The target was the transcriptional activator HlyU from Nitrosomonadaceae: MNAEYKGYKITAWAERDDTTGLWNGRYRILDEKGVVAYESFAEPTDDESKAHEAASAKARAWVDEQ

The starting antibody Fv, numbered sequentially along each chain, was: VH: EVQLVQSGAEVKKPGSSVKVSCKASGGTFSKSYNSWVRQAPGQGLEWMGVIDLLNGLTNYAQKFQGRVTITADESTSTAYMELSSLRSEDTAVYYCARGGQFFYSILYWGQGTLVTVSS VL: NFMLTQPHSVSESPGKTVTISCTRSSGSIGGGFVQWYQQRPGSAPTTVIYENYRRLSGVPDRFSGSIDSSSNSASLTISGLKTEDEADYYCQSADYSVNSGVFGGGTKLTVL

All structures and binding effects described here were computed rather than measured.

The first variant carried light-chain G31D, at a glycine that only grazed target Tyr38. The swap yielded a binder predicted to grip the target less firmly than the starting design, which remained the template. The aspartate could not be placed with confidence, so the cause was unclear, though glycine may have allowed a close approach that a side chain hindered.

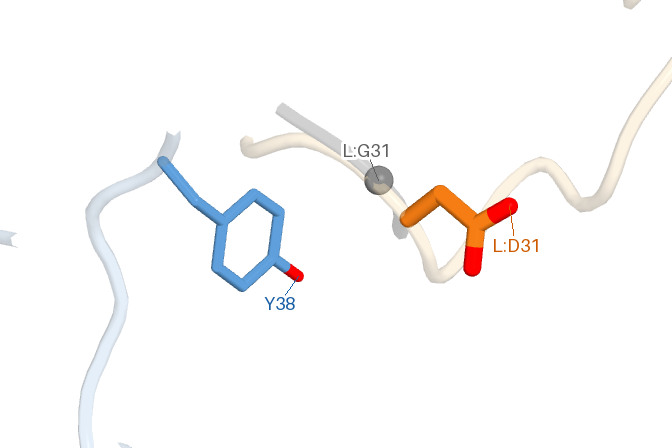
Light-chain G31D beside target Tyr38, with the old residue in gray, the new one in orange and the target's residues in blue. Throughout, dashed lines are the polar contacts of just the one model drawn; the text follows the consensus of the predictions, so the two can differ.

Heavy-chain F102N came with light-chain F33K. Phe102 had rested against target Arg26 and Glu39, and Phe33 against target Ser40 and Phe41. This variant's predicted affinity sank below the template's. No reliable pose emerged. Trading two aromatic rings for polar side chains plausibly cost packing, but neither swap could be blamed individually.

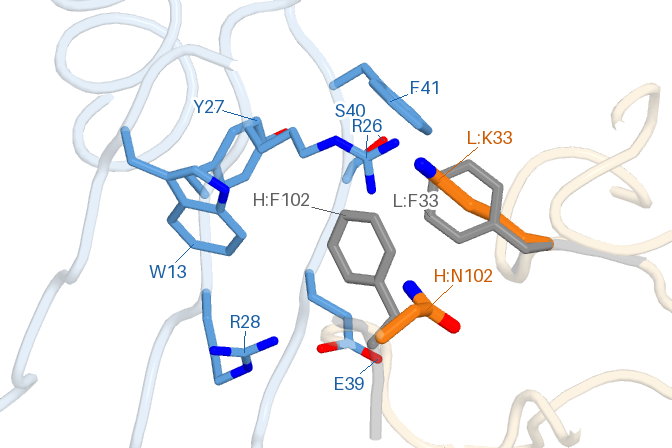
Heavy-chain F102N and light-chain F33K, overlaid on the template's pose near target Arg26, Glu39, Ser40 and Phe41.

Heavy-chain Y33A removed a tyrosine that hydrogen-bonded to target Arg28. It left the Fv about as good a binder in the prediction, and the template was kept. Alanine made no steady contact, while heavy-chain Asn55 gained a hydrogen bond to the backbone of target Gly34. Perhaps the tyrosine's bond was worth little, or the new one compensated.

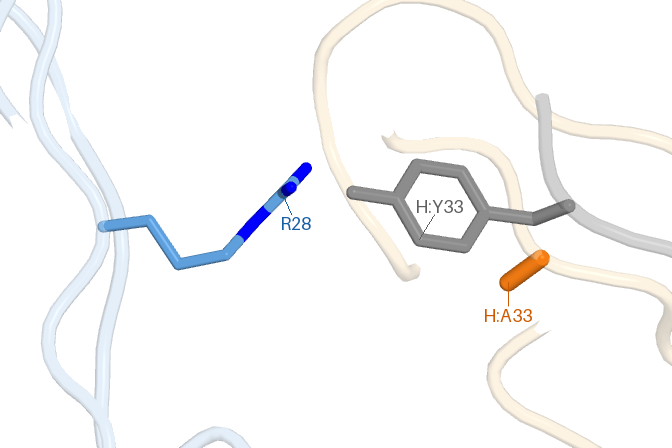
Heavy-chain Y33A beside target Arg28.

Light-chain G31A/Y96V changed the glycine near target Tyr38 and a tyrosine that lay along target Val36 through Glu39, hydrogen-bonding to that glutamate. With these swaps, the modelled binder held the target less firmly. Its contacts were uncertain. Valine has neither tyrosine's reach nor its hydroxyl, although losing the glycine may also have mattered.

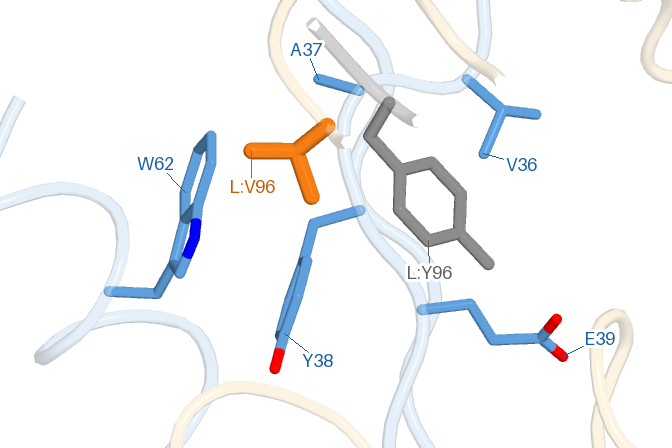
Light-chain Y96V with target Val36, Ala37, Tyr38 and Glu39.

Light-chain R54T replaced an arginine that formed a salt bridge with target Glu15 but also sat near the like-charged target Arg26. The resulting binder was expected to grip less firmly than the template. Threonine's position was unresolved; possibly the salt bridge had been worth more than any relief from repulsion.

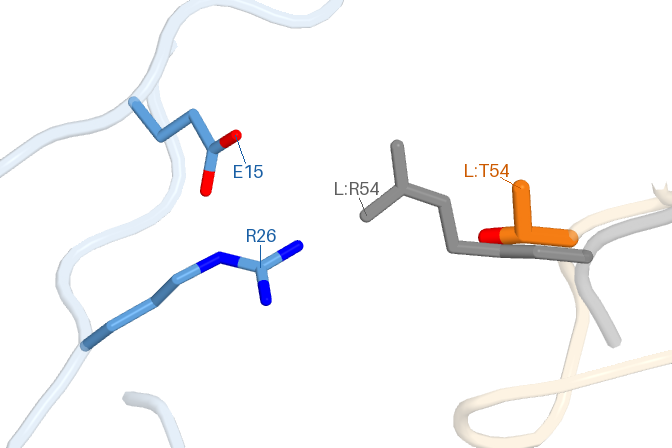
Light-chain R54T near target Glu15 and Arg26.

Light-chain F33Y/N99P altered the ring against target Ser40 and Phe41 and an asparagine touching target Val35. The variant's computed affinity fell below the template's, and there was no dependable structure to show why. An added hydroxyl can be costly to bury and proline restricts a loop's backbone, so either could have contributed.

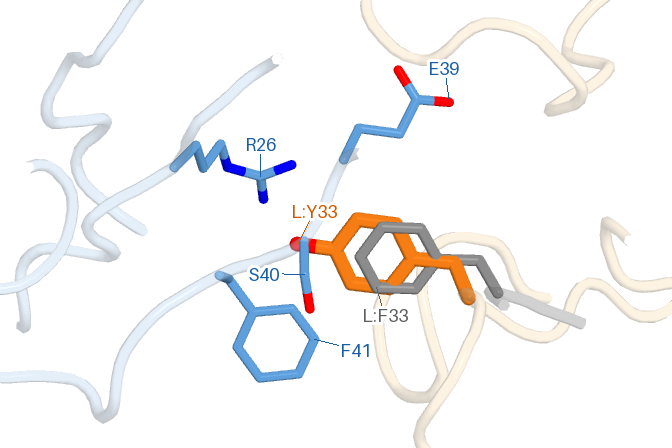
Light-chain F33Y with target Arg26, Glu39, Ser40 and Phe41.

Heavy-chain F102L changed only the ring that lay against target Arg26 and Glu39. It left the Fv a weaker predicted binder. Leucine could not be confidently positioned, but the result suggested that hydrophobicity alone was insufficient. A flat ring can lie along long side chains in a way that a branched one cannot.

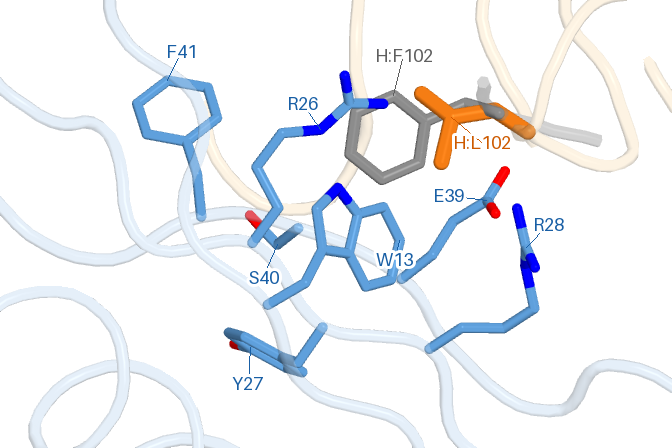
Heavy-chain F102L among target Trp13, Arg26, Glu39 and their neighbours.

Heavy-chain Y33S/F103T replaced the tyrosine bonded to target Arg28 and a phenylalanine that touched target Val36 and made a backbone hydrogen bond to target Glu39. With this pair, the modelled binder held the target more firmly, and it became the template. Ser33 had no steady contact. Thr103 kept the backbone bond and added another hydrogen bond to Glu39, while heavy-chain Gln101 gained one to target Arg26. A small hydroxyl side chain plausibly suited the nearby carboxylate, though neither swap was tested alone.

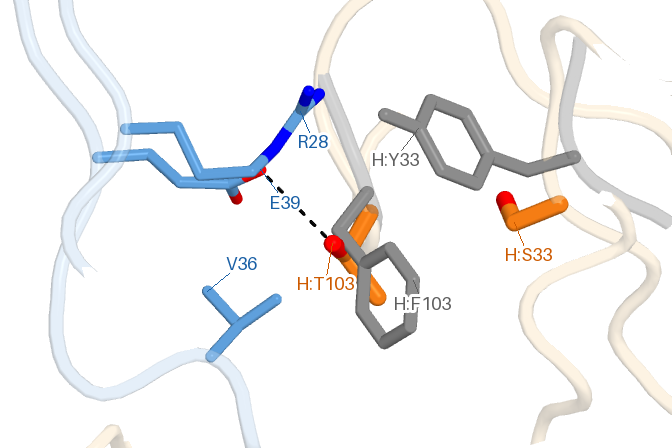
Heavy-chain Y33S/F103T with target Arg28, Val36 and Glu39.

Heavy-chain F102K put lysine in place of the ring, which now contacted target Trp13 as well as Arg26 and Glu39. It yielded a binder predicted to grip far less firmly than the new template. No trustworthy pose was obtained. As with leucine, lost aromatic packing was a likely cause, perhaps compounded here by a positive charge near Arg26.

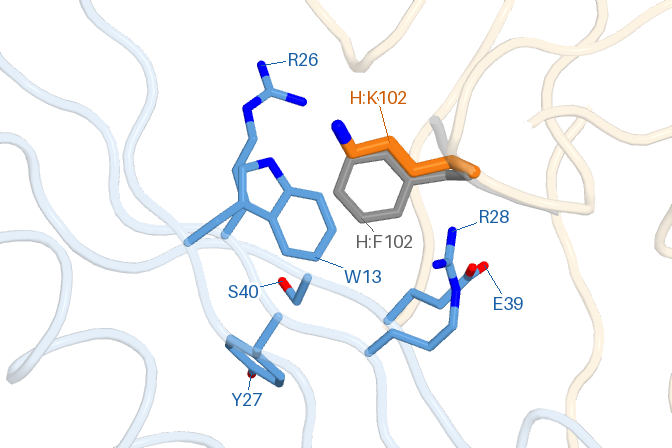
Heavy-chain F102K, overlaid on the template's pose near target Trp13, Arg26 and Glu39.

Light-chain N99R replaced an asparagine that by now only brushed target Val35 and Val36. The variant's predicted affinity rose above the template's, and the swap was carried forward. Arginine formed a salt bridge with target Asp31 and lay against Val35. Its length probably let it serve both, offering an aliphatic stem to the valine and a charged tip to the aspartate.

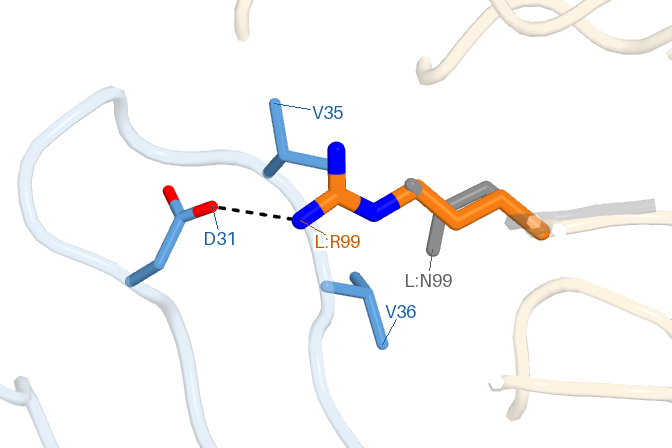
Light-chain N99R with target Asp31, Val35 and Val36.

Light-chain R54N/Y96R removed the arginine paired with target Glu15 and the tyrosine that covered target Ala37 through Glu39 and bonded to the latter. The swaps left a much weaker binder in the prediction, with neither new residue reliably placed. This agreed with the earlier losses involving these positions, without revealing each one's share.

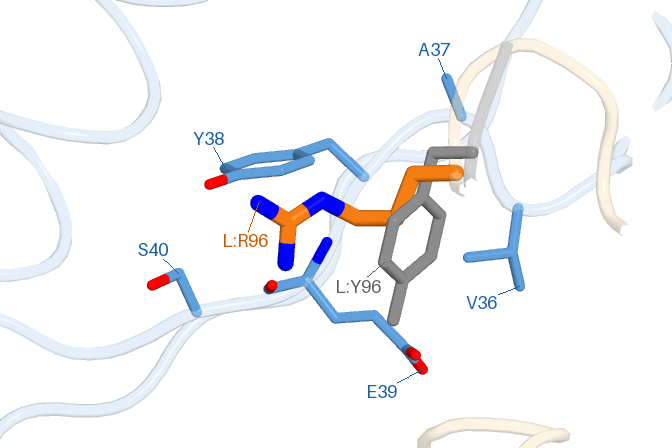
Light-chain Y96R, overlaid on the template's pose beside target Val36 through Ser40.

Heavy-chain D52I changed an aspartate that scarcely reached target Val36. With isoleucine there, the modelled binder held the target far less firmly. The new side chain did settle against Val36, so the contacts did not explain the loss. The aspartate may have helped shape its own loop, a role that would not appear among contacts with the target.

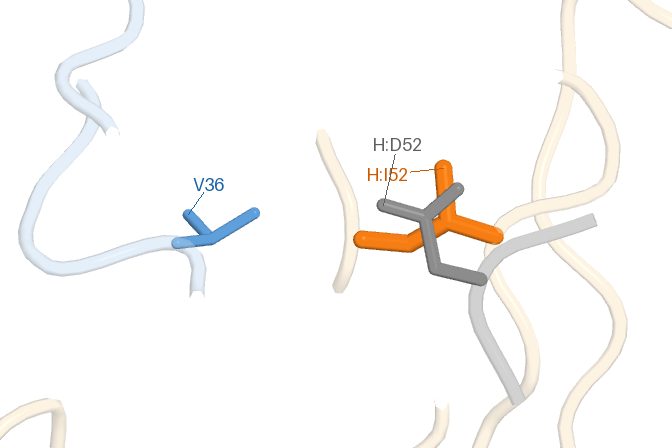
Heavy-chain D52I beside target Val36.

Heavy-chain Q101V was paired with light-chain Y96N. The glutamine had hydrogen-bonded to target Trp13, Glu15 and Arg26, leaned on Trp13 and made a backbone bond to target Arg28; the tyrosine had spanned target Ala37 through Glu39. The pair yielded a binder expected to grip much less firmly than the template. Its pose was uncertain, but valine's side chain cannot hydrogen-bond and asparagine covers less surface than tyrosine, so both patches may have suffered.

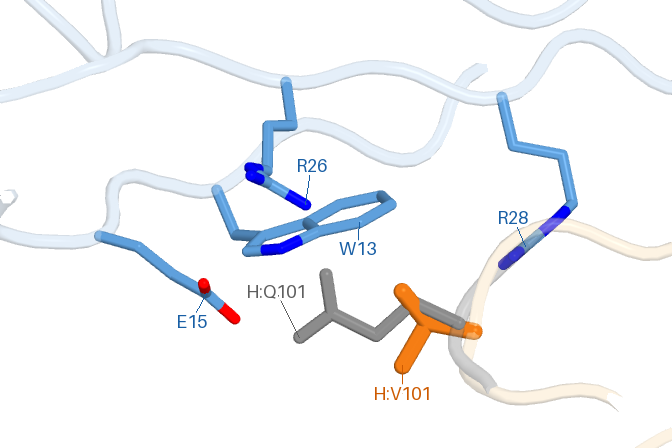
Heavy-chain Q101V, overlaid on the template's pose near target Trp13, Glu15, Arg26 and Arg28.

Heavy-chain Q101S changed that same glutamine, the partner of target Trp13, Glu15, Arg26 and Arg28, on its own. The variant's computed affinity dropped below the template's. Serine kept the bond to Glu15 and the backbone bond to Arg28, and heavy-chain Phe102 gained contact with target Ser40. The links to Trp13 and Arg26 vanished, however, suggesting that serine was too short to bridge all of glutamine's partners.

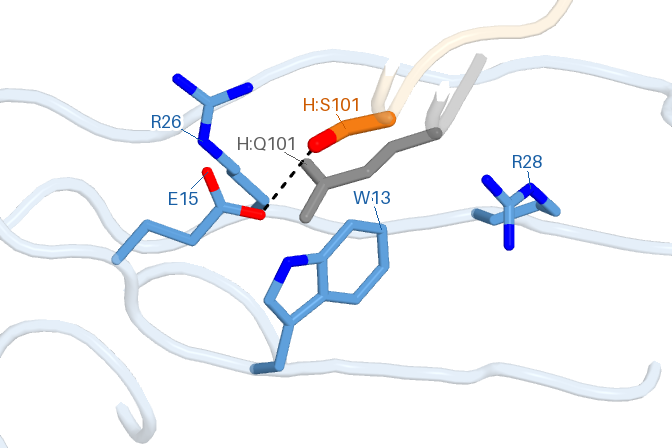
Heavy-chain Q101S with target Trp13, Glu15, Arg26 and Arg28.

Light-chain G32D added a side chain where glycine had made no steady contact with the target. It left the Fv a stronger predicted binder and was adopted. Asp32 hydrogen-bonded to target Tyr38, and light-chain Gly31 gained a backbone bond to target Ser40. Meanwhile, light-chain Phe33 lost contact with Ser40, and light-chain Tyr96 with target Ala37. The new bonds apparently outweighed the lost packing. The same swap one residue earlier had lowered predicted binding, so exact placement seemed to matter.

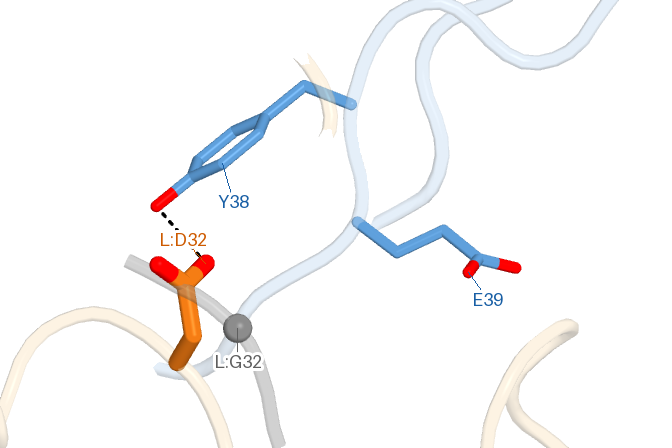
Light-chain G32D near target Tyr38 and Glu39.

The best design overall combined heavy-chain Y33S/F103T with light-chain G32D/N99R. It was predicted to bind far better than the start, with moderate confidence in its modelled interface. Its sequence was: VH: EVQLVQSGAEVKKPGSSVKVSCKASGGTFSKSSNSWVRQAPGQGLEWMGVIDLLNGLTNYAQKFQGRVTITADESTSTAYMELSSLRSEDTAVYYCARGGQFTYSILYWGQGTLVTVSS VL: NFMLTQPHSVSESPGKTVTISCTRSSGSIGGDFVQWYQQRPGSAPTTVIYENYRRLSGVPDRFSGSIDSSSNSASLTISGLKTEDEADYYCQSADYSVRSGVFGGGTKLTVL

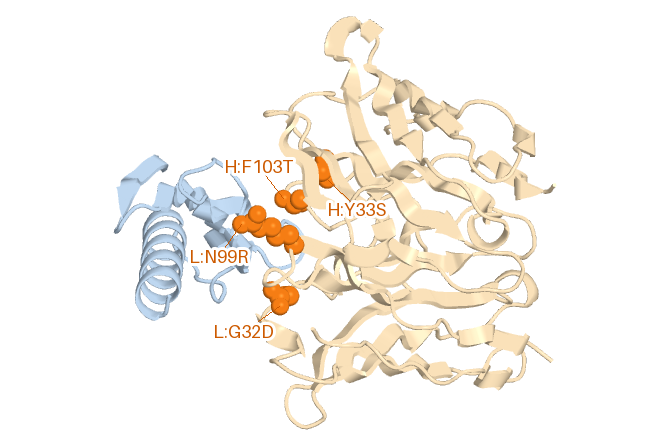
The final complex, with the target in pale blue, the binder in pale orange and the side chains that differ from the start as orange spheres.

Taken together, the predictions favored a binder that met the target's strands with both aromatic packing and well-placed polar groups. On the heavy chain, that meant glutamine at 101 to reach target Trp13, Glu15 and Arg26, and phenylalanine at 102 against target Trp13, Glu39 and Ser40. Threonine at 103, bonded to Glu39, was favored in combination with serine at 33.

On the light chain, the predictions favored aspartate at 32 for target Tyr38 and arginine at 99 for target Asp31 and Val35. Light-chain Tyr96, along the target strand leading to Glu39, and Phe33, against target Phe41, also looked worth keeping, though both were changed only in pairs.

The predictions argued against replacing the heavy-chain Phe102 ring with an aliphatic or charged side chain, or shortening heavy-chain Gln101. They also favored keeping light-chain Arg54, although its salt bridge was absent from the final model. Finally, they warned against treating lightly engaged residues as free to change: light-chain Gly31 and heavy-chain Asp52 hardly touched the target when tested, yet a single swap at either weakened predicted binding.